Target, a peptidylprolyl isomerase from Chlamydomonadales: MALLQTRSVVARCSTAARRAAPARLLSVRTYAADGLTTSKSGLQWKDVEEGTGPAPAKGSTIRCHYNGRLTNGTVFDSSYQRGRPLSFQIGVGQVIKGWDMGILGAEDIPPMKEGGKRLLVIPPELGYGARGAGGVIPPNATLEFDVELLGRK

Starting binder, a nanobody: EVQLVESGGGLVRAGGSLRLSCAASLRSSDIDILATGWFRQDPGKEREFVAAIFSVSGGTSYPDSVKGRFTISKDNARNAVYLQMNNLKPEDTAVYYCAVLEIFVGPREGYSYWGQGTQVTVSS

The target site combines aromatic and aliphatic side chains (Y66, F76, L86, W99), two arginines (R82, R84) and a glycine-rich loop running from R131 to I137. All structures and outcomes here are computed predictions, with no measured affinities behind them.

Each variant makes replacements in the incumbent, the best binder so far. Nanobody numbering is sequential along the chain.

## D30M and L101D

What do D30M and L101D do to binding? They are predicted to impair it severely, so the starting design stays. In that design, D30 in CDR1 has no stable partner, while L101 in CDR3 rests on the target's A133 and V136. The variant cannot be placed reliably on the target. A charge against that nonpolar patch is a plausible cause, though D30M may contribute.

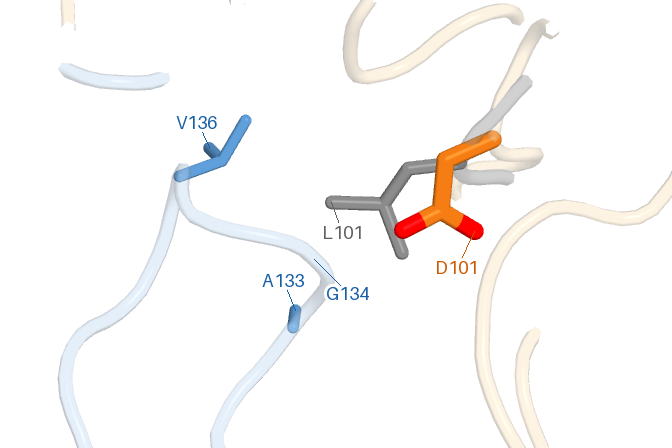
L101D near target A133, G134 and V136, with the old side chain gray, the new one orange and target residues blue. The close-ups each come from a single predicted structure, whose polar contacts are dashed; the description keeps to bonds found in a majority of the models.

## I103L and P107G

Would I103L and P107G, both in CDR3, hurt binding? No, they should help, according to the prediction, and both are carried forward. L103 keeps isoleucine's contact with target Y66 and adds L86, which binder D32 now also meets. G107 gives up proline's glancing contact with target G93. Leucine's shape may fit better, or glycine may relax the loop.

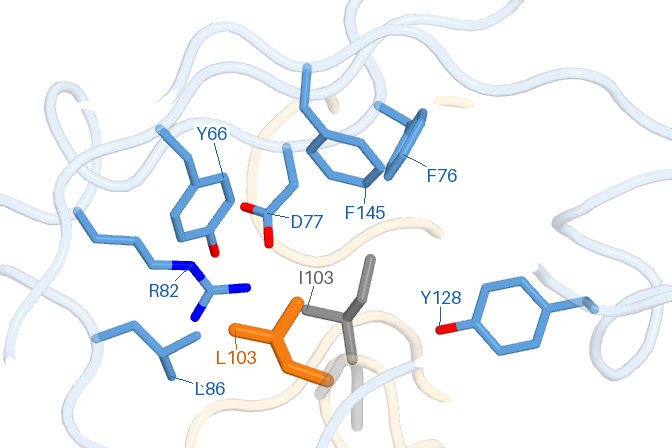
I103L among target residues including Y66, F76 and L86.

## I33P and L103V

Are I33P and L103V tolerated without loss of affinity? No, predicted affinity falls. P33 in CDR1 preserves the backbone hydrogen bond to target R82. The shorter V103 still touches target L86 but loses Y66, and binder D32 leaves L86. Valine may lack reach, although proline could also strain its loop.

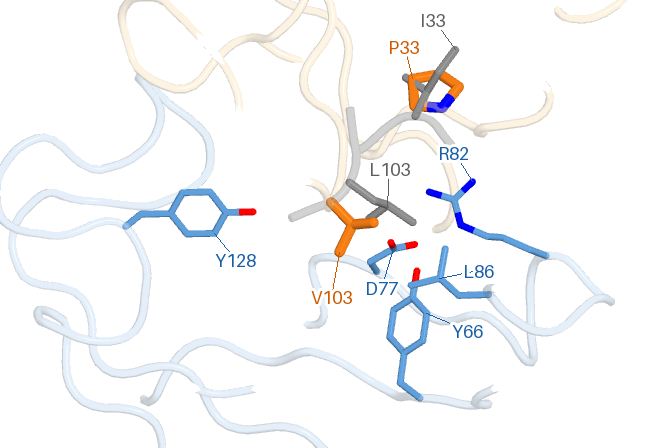
L103V and I33P with target Y66, R82 and L86.

## F54W

Does F54W make the binder stickier? Yes, it is modelled as stickier and becomes the incumbent. Both rings at this CDR2 position lie against target F76, V136 and I137, but tryptophan probably covers that hydrophobic patch more fully. Elsewhere, binder D32 gains a hydrogen bond to target Y66 and binder L101 reaches Y128, while binder F104 loses W99 and F145.

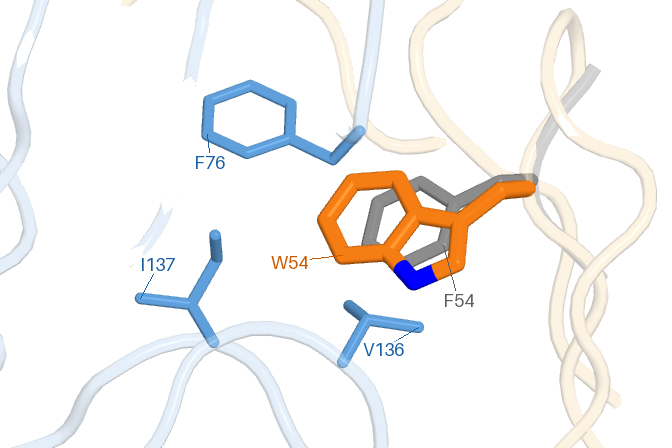
F54W beside target F76, V136 and I137.

## S55Y

Is S55Y a favourable change for binding? It is predicted to be about neutral, and is not kept. In CDR2, serine only grazes target R82, whereas tyrosine lies against it. Binder D32 loses its hydrogen bond to target Y66, perhaps offsetting the added contact.

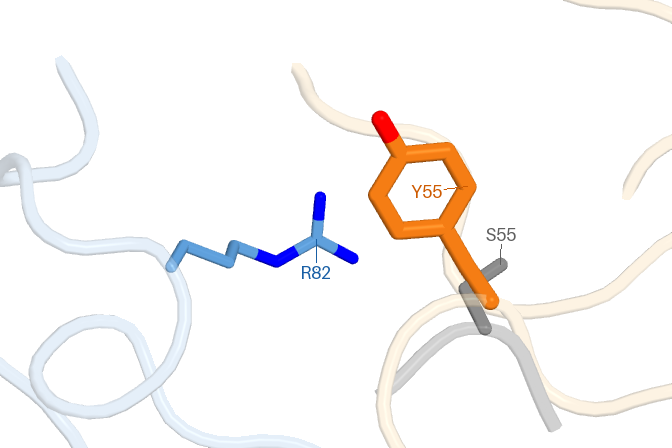
S55Y next to target R82.

## I31N and F104L

What is the binding consequence of I31N with F104L? Reduced binding is predicted. The polar N31 in CDR1 loses isoleucine's contact with target Q94. In CDR3, L104 also leaves Q94, but keeps V95 and adds L86, W99 and F145. Binder L101 and E102 both lose hold of target Y128, and D32 loses its bond to Y66. The new hydrophobic contacts apparently do not compensate, but neither replacement can be singled out.

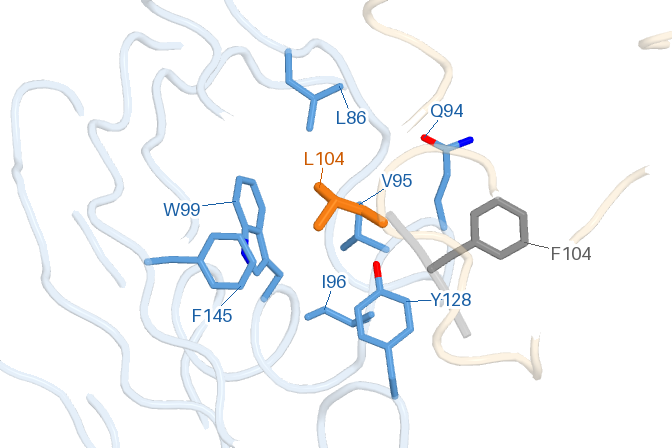
F104L among target L86, Q94, V95, W99 and F145.

## G107R

What does G107R do to binding? It impairs it in the model. Glycine has no lasting target contact, and arginine merely brushes the target's R131. Like charges may repel, or the loop may lose useful flexibility, but the contacts do not settle this. Binder D32 loses its bond to target Y66, as it does without apparent cost in S55Y.

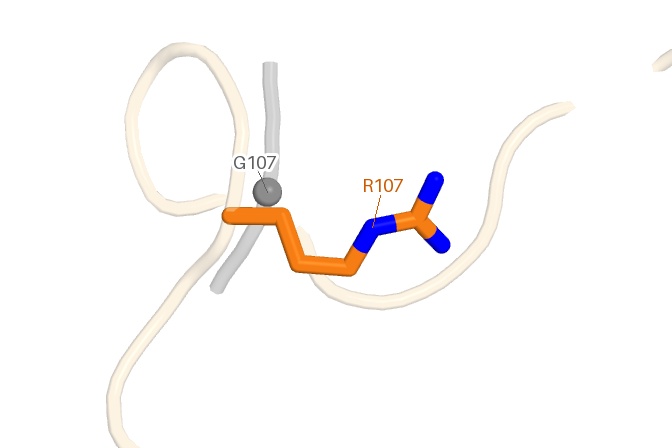
G107R, with no target residue close enough to be drawn.

## G59I and G110S

Would G59I and G110S hurt how the binder sticks? No, they are expected to help, and both join the incumbent. I59 in CDR2 gives a previously idle position a hydrophobic contact with target F76. S110 in CDR3 settles against target A133, which glycine only skims.

The pose also shifts. Binder W54 reaches target D77, and binder S57 meets F76 and hydrogen-bonds to its backbone. Binder L34 leaves D77, while D32 loses its bond to Y66 and its salt bridge to R82. Closer wrapping around F76 may outweigh these losses.

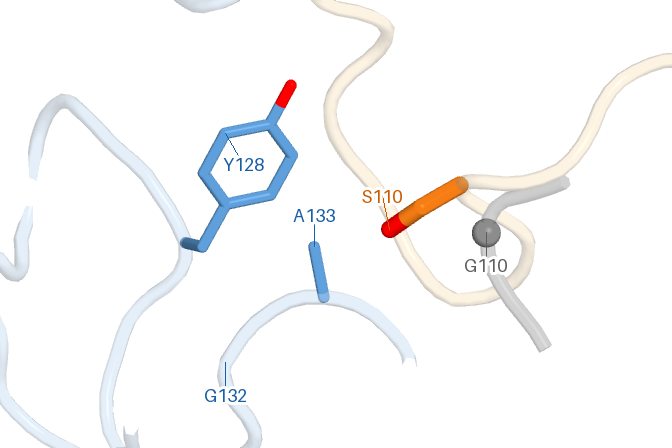
G110S near target Y128, G132 and A133, with the old binder laid onto the new pose.

## G107S and R108I

Does the binder tolerate G107S and R108I without losing affinity? Yes, computed affinity is about unchanged, so the incumbent stays. Both original CDR3 residues only graze target R131. S107 drops that contact, while I108 leans on R131 and forms a backbone hydrogen bond with it. The added contact brings no evident net benefit.

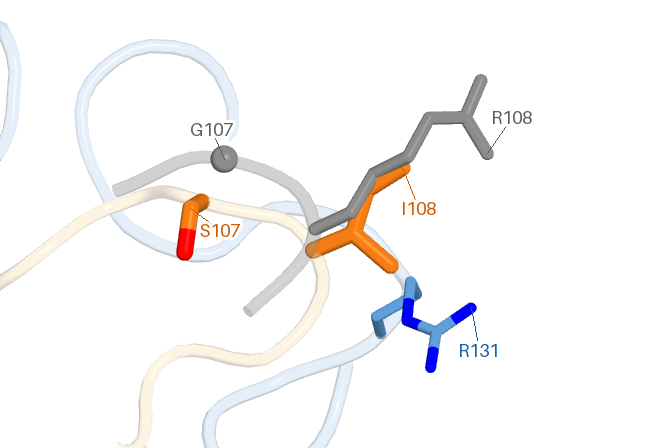
R108I and G107S near target R131.

## F104I

Does F104I make the binder stickier? No, it is predicted to be less sticky. In the incumbent, F104 sits among target Y66, F76, L86, W99 and F145, with backbone hydrogen bonds to I96 and Y128. Isoleucine retains Y66, W99 and the I96 bond and presses against I96, but loses the rest. This largely aromatic pocket seems to suit a broad ring better than a branched chain.

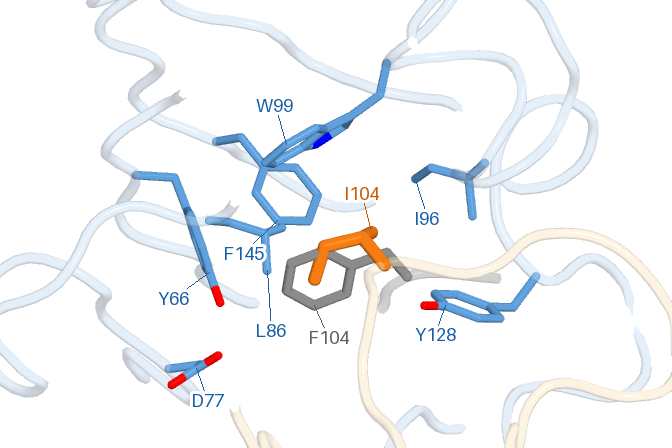
F104I among target Y66, L86, I96, W99, Y128 and F145.

## G106F

Is G106F favourable for binding the target? No, the prediction is unfavourable. Glycine in CDR3 lightly touches target V95, I96 and Y128, whereas phenylalanine meets G93 and K97. Binder L34 and V56 gain contacts, but F104 loses target F76, S57 its hydrogen bond there, and W54 its contact with D77. The added bulk probably disturbs how the binder sits.

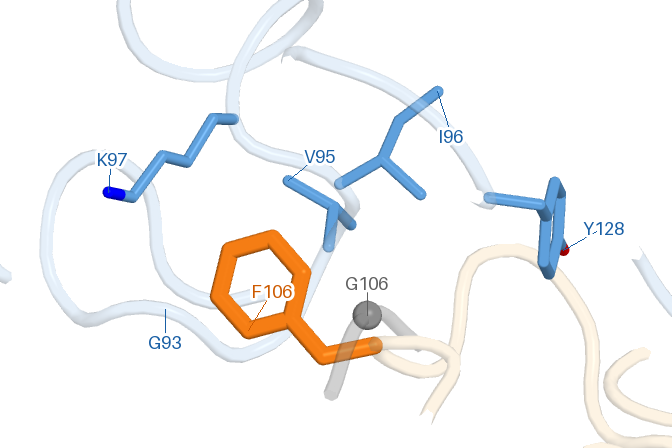
G106F near target G93, V95, I96, K97 and Y128.

## L103Y and F104V

How do L103Y and F104V affect binding? Predicted binding is greatly reduced. L103 touches target L86, F88 and Q94, but tyrosine keeps only L86. V104 holds just F76 and the backbone bond to Y128, giving up most of the pocket and the I96 bond. Binder D32 regains its salt bridge to target R82, which seems little recompense for weaker packing at both CDR3 positions.

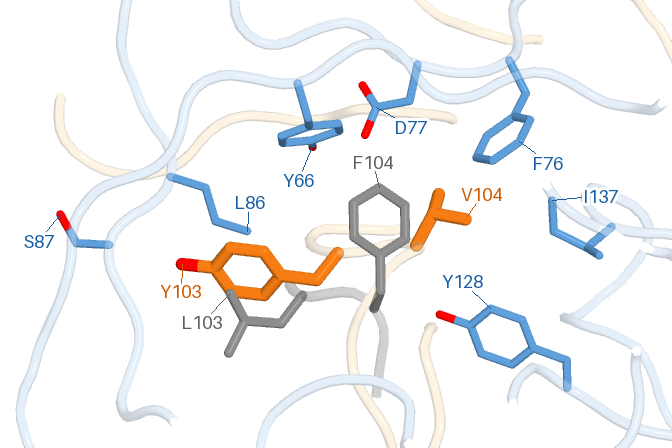
F104V and L103Y with target Y66, F76, L86 and Y128.

## W54Y and S110T

What do W54Y and S110T do to binding? They are predicted to impair it. Y54 keeps target F76, V136 and the hydrogen bond to the V136 backbone, but loses D77 and I137. T110 trades target A133 for Y128, and binder V105 loses its backbone bond to Y128. A smaller ring covering less surface would fit the F54W result, though threonine may share responsibility.

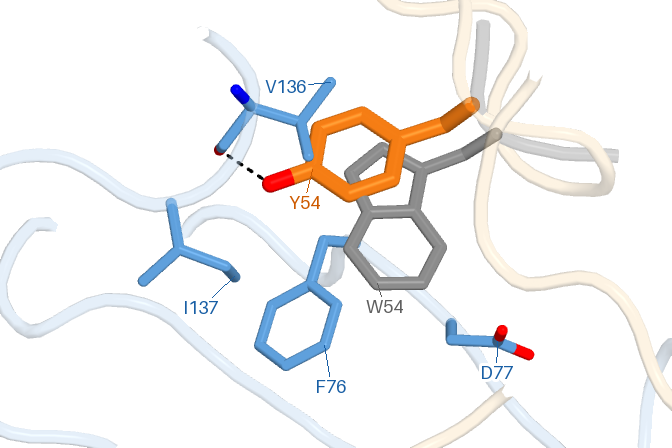
W54Y beside target F76, D77, V136 and I137.

## Y111G

Would Y111G hurt binding? Yes, it is predicted to hurt badly. The CDR3 tyrosine lies against target G134 and hydrogen-bonds to its backbone, and glycine does neither. Binder W54, S57 and F104 also lose contacts around target F76 and D77, suggesting that Y111 steadies the whole pose.

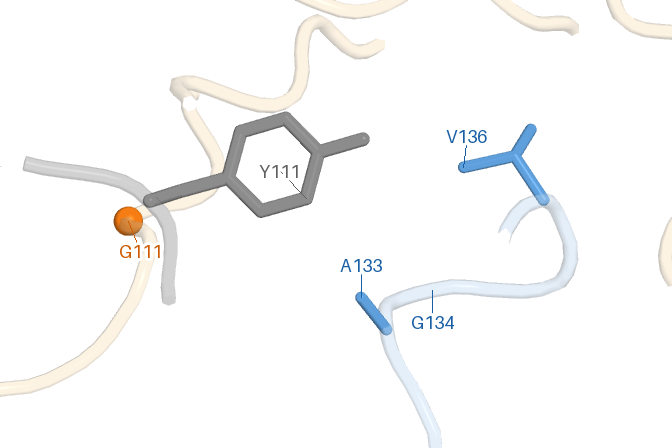
Y111G near target A133, G134 and V136.

## D32N

Is D32N tolerated without loss of affinity? Yes, predicted affinity even improves, and the replacement is kept. In CDR1, aspartate touches target R82 and forms a salt bridge with R84. Asparagine keeps R82, hydrogen-bonds to R84 and adds L86. A neutral amide is probably easier to bury beside that leucine while still satisfying the arginine.

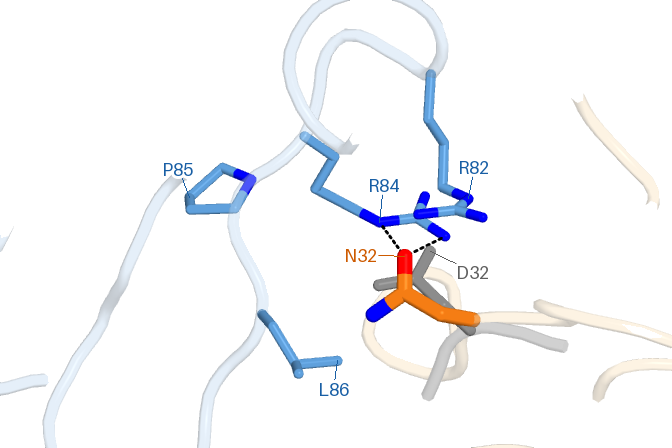
D32N with target R82, R84, P85 and L86.

## The resulting binder

The best design overall carries D32N, F54W, G59I, I103L, P107G and G110S. It is predicted to bind far better than the starting design, with a confidently modelled interface.

Final sequence: EVQLVESGGGLVRAGGSLRLSCAASLRSSDINILATGWFRQDPGKEREFVAAIWSVSGITSYPDSVKGRFTISKDNARNAVYLQMNNLKPEDTAVYYCAVLELFVGGRESYSYWGQGTQVTVSS

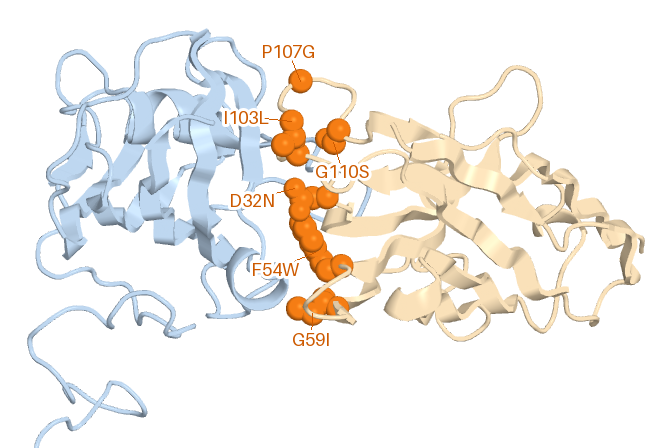
The whole final complex, with the target pale blue, the binder pale orange and side chains that differ from the start as orange spheres.

## What this target wants

The predictions favour three main anchors on the binder: phenylalanine at 104 in the target's aromatic pocket, tryptophan at 54 across F76, V136 and I137, and tyrosine at 111 against G134. Around them, neutral asparagine at binder position 32 suits target R84 and L86. Leucine at 103, isoleucine at 59 and serine at 110 also appear well placed, though each arrives with another replacement.

The predictions argue against shrinking those anchors, adding bulk at binder position 106, placing arginine at 107 and, less certainly, putting a charge at 101. Extra contacts at 55 or 108 bring no clear computed gain, so filling the hydrophobic patches while preserving the backbone hydrogen bonds appears to matter more.